# Fitting a minibinder helix to a thermonuclease family protein

How does a helix grip a surface that mixes positive charge with aromatic rings? Hydrophobic side chains have to fit against the rings, while polar ones must suit the arginines, lysine and exposed backbone nearby. A site on a thermonuclease family protein from Candidatus Pelagibacterales poses this problem for a 66-residue minibinder. All structures and effects described here are a model's predictions, untested by experiment.

Target sequence: MKKLTLGLFSFLFIFLINSSPSLSAKRGIYIEGKIKVIDGDTIKIEGTSIRLFGIDTPEKNQICVNKKNESYDCGSISTITLRRYIGRAKIKCRYTEKDRYGRILGTCYFPYDSSKLSLNRYMVHTGHAVAYKRYSKKYLDSEKWAKDNHLGMWQGNFERPEKWRTKYK

Starting binder: SDEEIKEEIEYVLDKIRSLLLRIEFIIMLAEADGGGLSEEDREFIKAMIEEIERKIKEVEELMEQV

A model of the two together, with the target as the first chain:
């Protein structure tokens, strides 16, 4: 009796463990924690670098022009905007792929927020990032909104960050 | 110390600012869609307003210590 009972208990334990992994493999991977903002489209969660997928922010030393025709550091403004939006909250990111440099390509949220409330969309909708059309069309509506309302970088003139990098890198 | 209380006040104010920006973003998205706030949106905004009220009370209490 004691050997049979122990055998059944161990068999059930092994069976339960083996049945779980196959369902999780069909979902995206999540990472959650306290964050460090690196720049307007890059954060770290627990030391892991995450690129906000589908958006592009001004480069570190990129200059934009405001509505008064004055130059300003729009790269720093994008970084500050993301940092202020997050505040002190934990952030949850979902990803399924990495870029060619091995960085996680993520869509990031406050925990329990709907997918419409992503940090990615916030940055484009407020005009502090552009939609990165080469990789995603998901944020073109938010870009149009920001442009039509002269928000963030759309208050004046700027080069799209991809073109700026090609010209000055 | 006063420096520690000031730092704690700034920490709480950062949380309030973030909550206000999240409310604003929900409103901006509703405007972009041409519709009003959904029931889910209203519930989110209400919860964030209540949290802001709690954080304001925290700041008021900290200010009394300075």
């Amino acid at each position: 009796m004691k050997k049979l009972t122990l055998g059944l208990f161990s068999f059930l334990f092994i069976f339960l463990i083996n049945s779980s992994p196959s369902l999780s493999a069909k979902r995206g991977i999540y990472i959650e924690g306290k964050i460090k903002v690196i720049d307007g489209d890059t954060i770290k969660i627990e030391g892991t670098s995450i690129r906000l997928f589908g958006i592009d922010t001004p480069e570190k030393n990129q200059i934009c022009v405001n509505k008064k025709n004055e130059s300003y550091d729009c790269g720093s403004i994008s970084t500050i905007t993301l940092r202020r939006y997050i505040g002190r909250a934990k952030i949850k990111c979902r990803y399924t792929e990495k870029d060619r440099y091995g960085r996680i390509l993520g869509t990031c949220y406050f925990p329990y927020d709907s997918s419409k409330l992503s940090l990615n969309r916030y940055m484009v909708h407020t005009g502090h990032a552009v939609a990165y059309k080469r990789y995603s069309k998901k944020y073109l509506d938010s870009e149009k909104w920001a442009k039509d309302n002269h928000l963030g970088m759309w208050q004046g003139n700027f080069e799209r960050p991809e073109k700026w990098r090609t010209k000055y890198k | 110390s006063d420096e520690e209380i000031k730092e704690e006040i700034e920490y709480v104010l950062d949380k309030i600012r973030s909550l206000l920006l999240r409310i604003e973003f929900i409103i901006m998205l509703a405007e972009a869609d041409g519709g009003g706030l959904s029931e889910e949106d209203r519930e989110f905004i209400k919860a964030m307003i209540e949290e802001i009220e709690r954080k304001i009370k925290e700041v008021e209490e900290l200010m009394e210590q300075v």

The binder's first helix lies across the site. At one end, its Tyr11, Asp14 and Lys15 meet target Arg88. In the middle, its Ser18, Leu21, Arg22 and Phe25 gather around target Tyr85, and at the far end its Glu31 and Ala32 reach target Trp145. Each mutant is compared with the parent sequence, meaning the best design so far.

## The middle of the helix and its flanks

The first mutant changes arginine 22 to glutamine and glutamate 31 to aspartate, and predicted affinity is about the same. Gln22 still rests against target Tyr85 and Phe110, trading a salt bridge with Asp113 for a hydrogen bond to Tyr112, which may compensate. Asp31 keeps the contact with target Trp145. The parent sequence is retained.

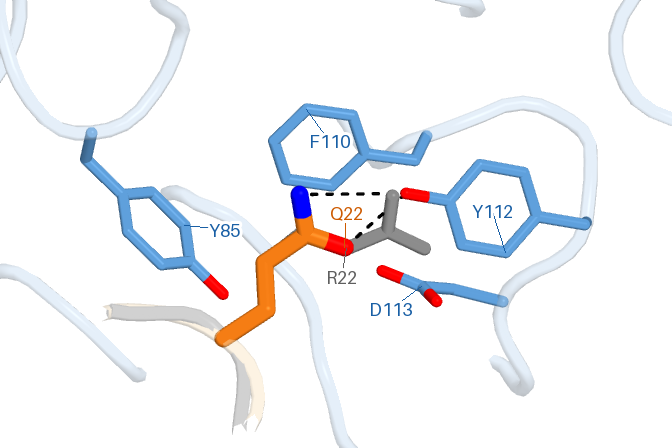
Arginine 22 to glutamine near target Tyr85, Phe110, Tyr112 and Asp113, with the old binder overlaid on the new pose, the old side chain gray, the new orange and target residues blue. In every panel, a dashed line is a polar contact in that particular model; the text counts only contacts that most of the models share.

Changing tyrosine 11 to glutamine, serine 18 to phenylalanine and isoleucine 26 to leucine puts the mutant far behind in the prediction. Ser18 hydrogen-bonds to the backbone of target Tyr85 and Ile86, whereas phenylalanine has no hydroxyl and lies against Gly87. Gln11 only grazes target Arg88, while Leu26 keeps the contact with Leu117. Positions 11 and 18 thus look the likelier causes.

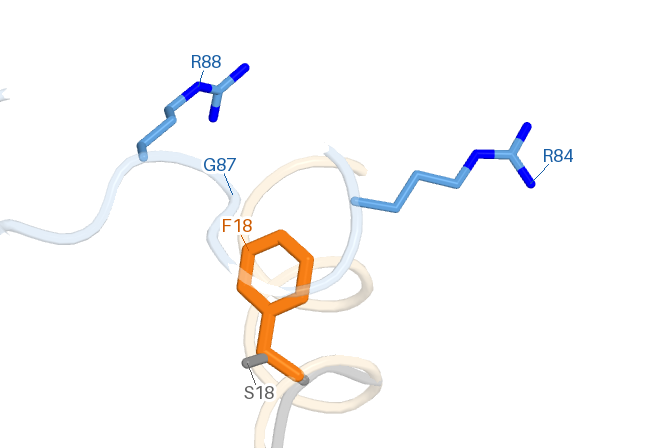
Serine 18 to phenylalanine, overlaid beside target Arg84, Gly87 and Arg88.

With leucine 21 to tryptophan and aspartate 33 to proline, predicted affinity is much lower. Leu21 lies against target Arg84 and Tyr85; the larger indole hydrogen-bonds to Tyr85 and reaches Leu117, Tyr122 and His125 in a shifted pose. Binder positions 14 and 33 lose their salt bridges to target Arg88 and Lys116. New contacts at one residue can evidently come with costs elsewhere.

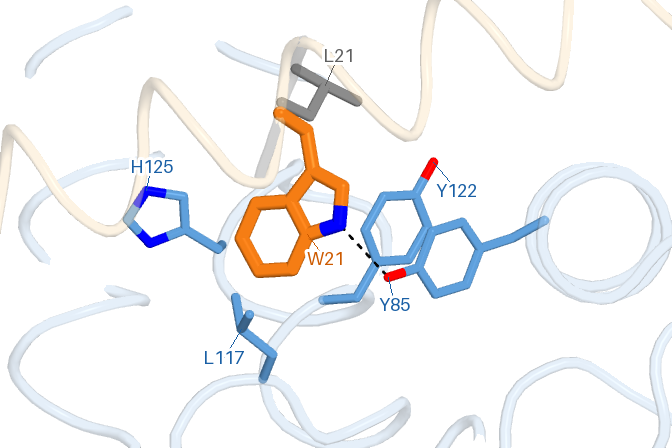
Leucine 21 to tryptophan, overlaid among target Tyr85, Leu117, Tyr122 and His125.

## Target Trp145 and the backbone around Tyr85

The mutant carrying glutamate 31 to glutamine and alanine 32 to serine comes out ahead in the prediction. Both positions touch target Trp145 as before, and binder Asp14 now nestles against Arg88, its salt-bridge partner. Neutral polar groups may suit the edge of the indole, but the contacts do not clearly explain the gain. Both replacements enter the parent sequence.

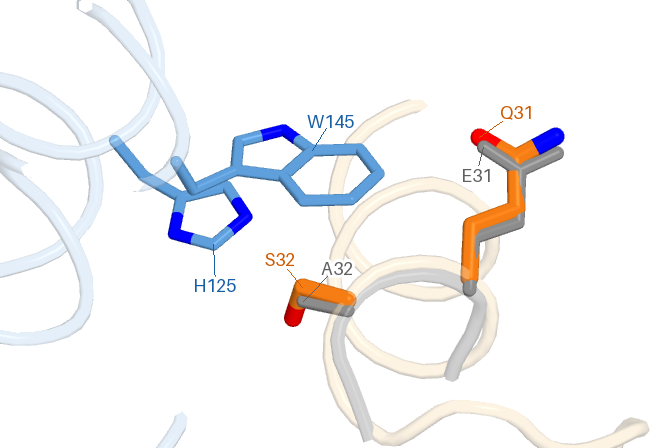
Alanine 32 to serine and glutamate 31 to glutamine beside target His125 and Trp145.

For serine 18 to threonine with serine 32 to isoleucine, the predicted effect is negative. Threonine keeps a hydroxyl, yet it contacts target Phe110 in place of the backbone hydrogen bonds, perhaps because its methyl group changes the fit. Ile32 adds target His125 to the Trp145 contact, but binder Asp14 loses its salt bridge to Arg88.

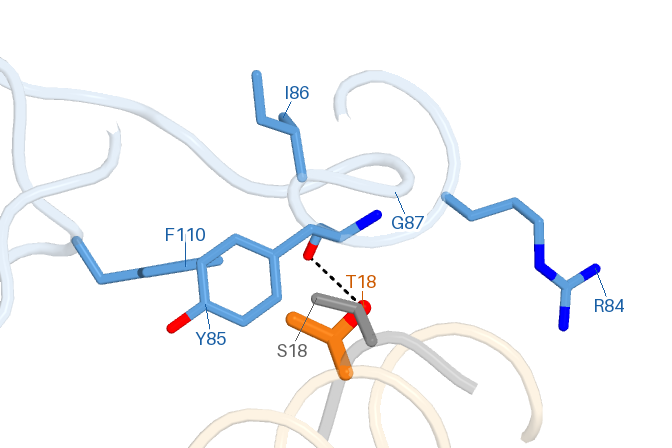
Serine 18 to threonine near target Tyr85, Ile86 and Phe110.

A mutant with serine 18 to glycine and glutamine 31 to phenylalanine is expected to be a weaker binder. Glycine makes no lasting contact where serine bonded to the target backbone, and the salt bridge from binder Asp14 is again lost. Phe31 hardly meets target Trp145, so placing one ring near another does not ensure that they stack.

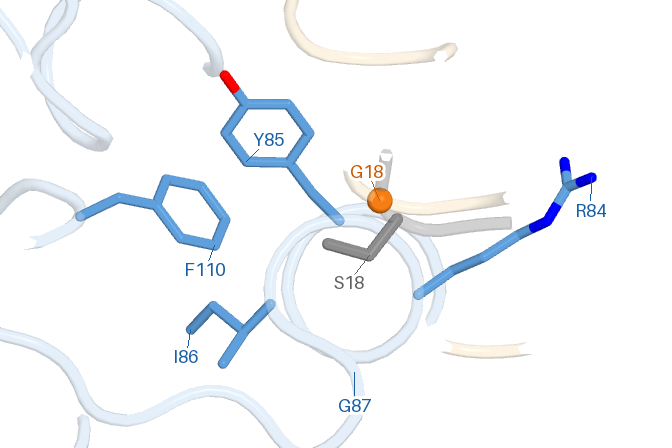
Serine 18 to glycine near target Tyr85, Ile86 and Gly87.

## The aromatic centre and neighbouring arginines

Together, arginine 22 to asparagine, phenylalanine 25 to isoleucine and leucine 29 to tyrosine make binding much less likely, by the model. Phe25 spans target Tyr85, Leu117, Arg121, Tyr122 and His125, while the smaller isoleucine reaches only Leu117 and His125. Neutral Asn22 gives up the salt bridge to target Asp113, and the binder moves. New hydrogen bonds from Asn22 to target Tyr85 and from Tyr29 to target Arg121 apparently cannot compensate.

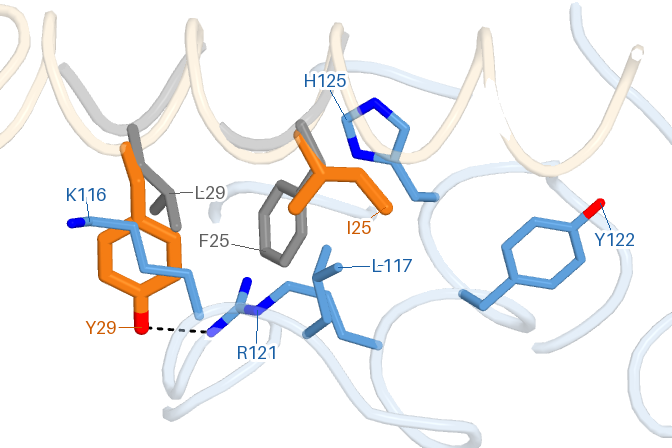
Phenylalanine 25 to isoleucine and leucine 29 to tyrosine, overlaid near target Lys116, Leu117, Arg121 and His125.

Pairing tyrosine 11 to glutamine with serine 18 to leucine gives much lower predicted affinity. Leu18 substitutes nonpolar contact with target Tyr85 and Phe110 for the backbone hydrogen bonds. Gln11 still touches target Arg88, but binder Asp14 and Lys15 let go of it. Bulk at position 18 may keep this stretch of helix from seating, though Gln11 could contribute.

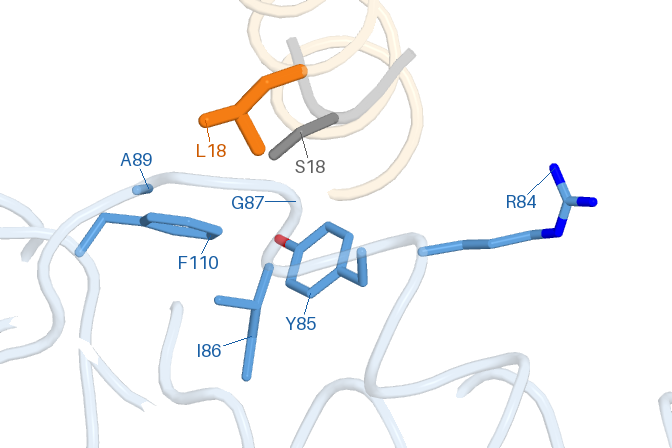
Serine 18 to leucine near target Tyr85, Ile86 and Phe110.

The combination of leucine 21 to alanine, arginine 22 to tyrosine and phenylalanine 25 to tryptophan falls far behind in the prediction. The model cannot place this binder reliably, so there are no new contacts to interpret. The original residues all touch target Tyr85, and reshaping them together plausibly spoils the central fit.

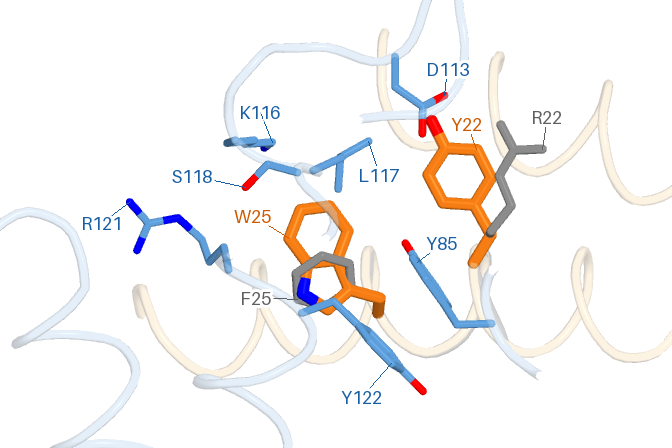
Phenylalanine 25 to tryptophan and arginine 22 to tyrosine, laid onto the earlier pose near target Tyr85, Asp113, Leu117 and Tyr122.

With arginine 17 to tyrosine, arginine 22 to tryptophan and isoleucine 26 to valine, the design is expected to be a much weaker binder. Again no dependable pose emerges. The positive charge beside target Arg84 is gone, but so is the one paired with target Asp113, and the side chain facing Leu117 is shorter. Their separate effects are unknown.

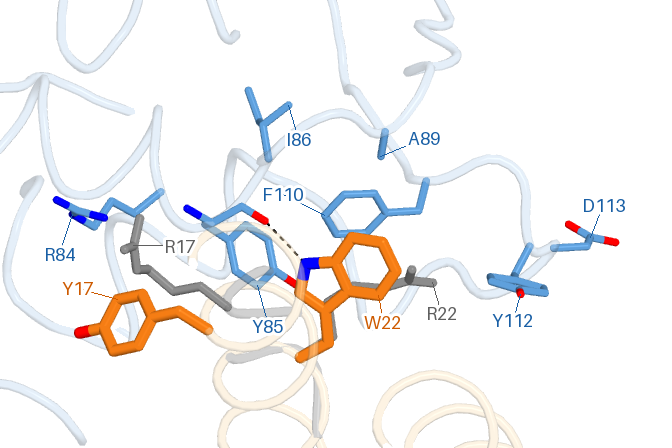
Arginine 22 to tryptophan and arginine 17 to tyrosine near target Arg84, Tyr85, Phe110 and Asp113.

## Around target Arg84 and Arg88

The predicted effect of aspartate 14 to glutamine, leucine 21 to valine and serine 32 to leucine is strongly negative. Uncharged Gln14 loses the salt bridge to target Arg88 and only brushes Arg84. Val21 keeps target Tyr85 but exchanges Arg84 for Tyr122, and Leu32 leaves target Trp145 for Asp141. Both ends of the interface seem to loosen.

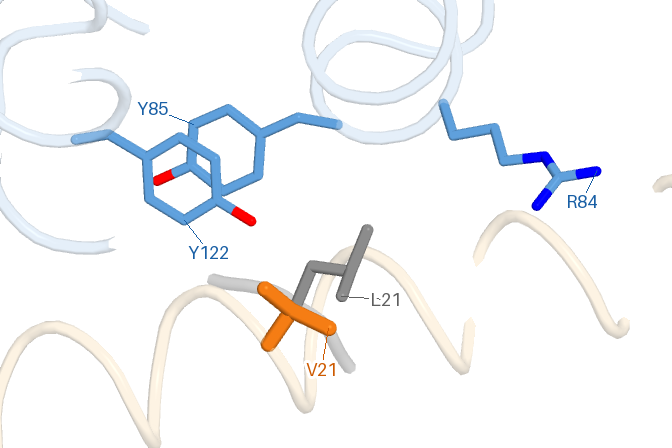
Leucine 21 to valine among target Arg84, Tyr85 and Tyr122.

When aspartate 14 to glutamine accompanies leucine 21 to tryptophan, predicted affinity is also far lower. Here Trp21 keeps leucine's contacts with target Arg84 and Tyr85, while Gln14 again loses Arg88. The shared loss suggests that the carboxylate matters, although both mutants also alter position 21.

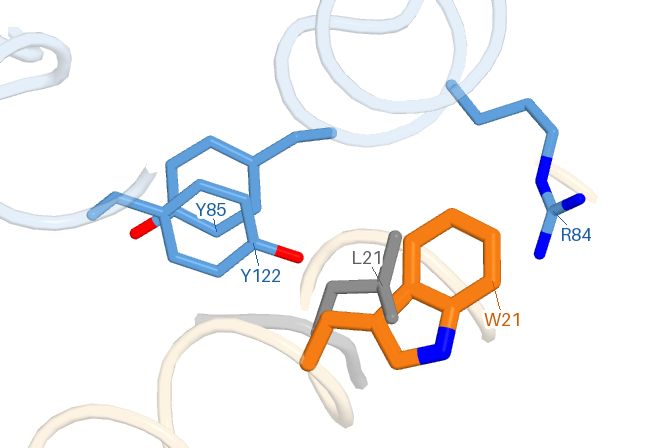
Leucine 21 to tryptophan among target Arg84, Tyr85 and Tyr122.

A mutant combining tyrosine 11 to aspartate and isoleucine 26 to tryptophan is much less likely to bind, by the model. Asp11 gains a salt bridge to target Arg88, and Trp26 extends beyond Leu117 to target Ser114 and Lys116. However, binder Ser18 loses its bond to the Ile86 backbone, and binder Lys15 and Arg17 no longer lean on target Arg88 and Arg84. The bulky indole may disturb how the helix sits.

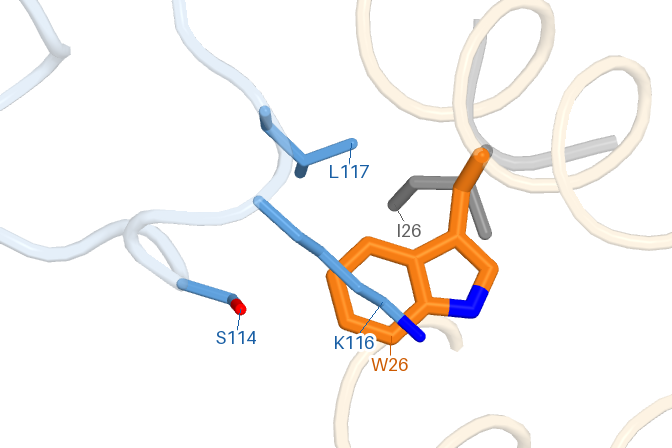
Isoleucine 26 to tryptophan beside target Ser114, Lys116 and Leu117.

## The second helix and the loop at target Leu117

Changing lysine 15 to arginine, phenylalanine 25 to leucine and phenylalanine 44 to leucine lowers predicted affinity greatly. Leu25 misses target Tyr85 and Tyr122. On the binder's second helix, Phe44 rests against target Asp113 and Leu117, whereas leucine scarcely reaches Leu117. The binder repositions, with Arg15 bonding to the backbone of target Arg84 and Tyr85 and Asp14 parting from Arg88. Leucine may be too small to stand in for these rings.

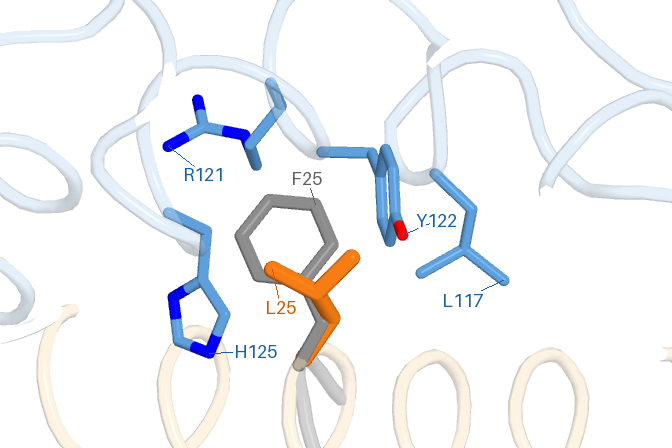
Phenylalanine 25 to leucine, overlaid among target Leu117, Arg121, Tyr122 and His125.

The mutant with arginine 22 to tryptophan, leucine 29 to glutamate and phenylalanine 44 to asparagine comes out far behind in the prediction. Its position on the target is uncertain. Plausible costs are the missing charge opposite target Asp113 and the polar groups replacing hydrophobic ones that met target His125 and Leu117.

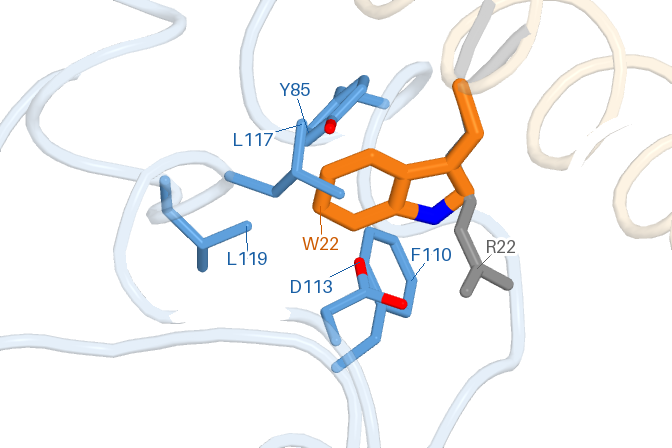
Arginine 22 to tryptophan, laid onto the earlier pose near target Tyr85, Phe110 and Asp113.

## The charges on either side of target Tyr85

With arginine 17 to glutamate, isoleucine 49 to alanine and glutamate 50 to aspartate, predicted affinity is higher. Arg17 holds a positive charge close to target Arg84, and glutamate turns that repulsion into a salt bridge. Binder Phe44 also trades target Leu117 for Ser114. Positions 49 and 50 make no persistent target contact before or after, so the charge reversal is the likeliest cause, though it is not tested alone. All three replacements join the parent sequence.

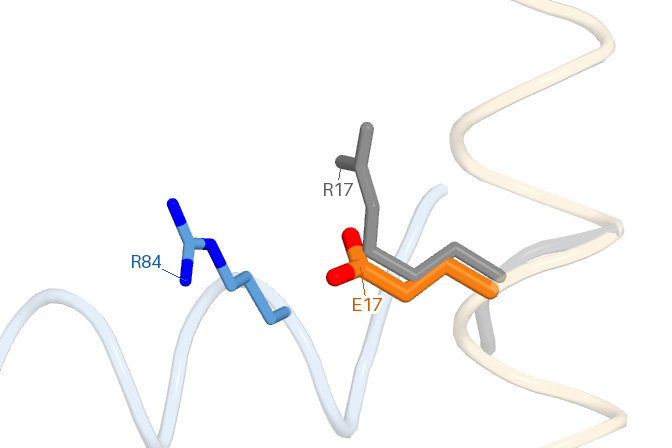
Arginine 17 to glutamate beside target Arg84.

Changing arginine 22 to histidine and phenylalanine 25 to tyrosine has a negative predicted effect. His22 keeps target Tyr85 and Phe110 but offers Asp113 a hydrogen bond in place of a salt bridge. Tyr25 bonds to the backbone of target Tyr122 and loses Arg121. On the second helix, Asp41 loses its salt bridge to target Lys116, and Phe44 leaves Asp113 and Ser114. These losses seem to outweigh the new hydrogen bonds.

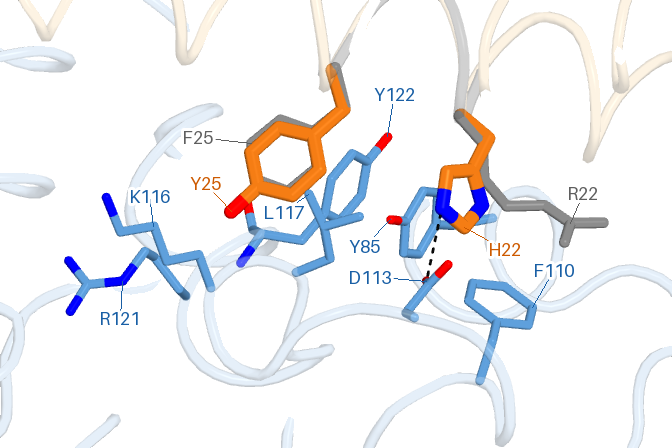
Phenylalanine 25 to tyrosine and arginine 22 to histidine, overlaid near target Tyr85, Asp113, Arg121 and Tyr122.

## The whole interface

The best design carries arginine 17 to glutamate, glutamate 31 to glutamine, alanine 32 to serine, isoleucine 49 to alanine and glutamate 50 to aspartate. It is expected to be a stronger binder than the starting design, and its interface is modelled with confidence.

Final binder: SDEEIKEEIEYVLDKIESLLLRIEFIIMLAQSDGGGLSEEDREFIKAMADEIERKIKEVEELMEQV

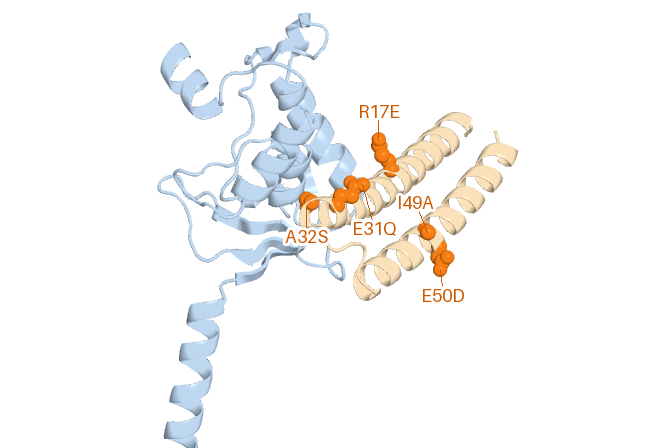
The final complex, with the target pale blue, the binder pale orange and side chains that differ from the start as orange spheres.

The predictions favor acidic residues at binder positions 14 and 17, facing target Arg88 and Arg84, and a small serine at 18 that bonds to the backbone of target Tyr85 and Ile86. In the centre, they favor Leu21 against target Arg84 and Tyr85, and Phe25 among target Leu117, Arg121, Tyr122 and His125, supported by the binder's hydrophobic Ile26, Leu29 and Phe44. Position 22 suits a long, flexible polar side chain, either arginine or glutamine, and the neutral pair Gln31 and Ser32 suits target Trp145.

Since the replacements come in groups, the warnings are inferences: avoid bulk at position 18, a positive charge at 17, rings at 22, loss of the acid at 14, and resizing the side chains at 21, 25 and 26. Against this target, the model prefers matched charges around an undisturbed centre to extra contacts that unseat the helix.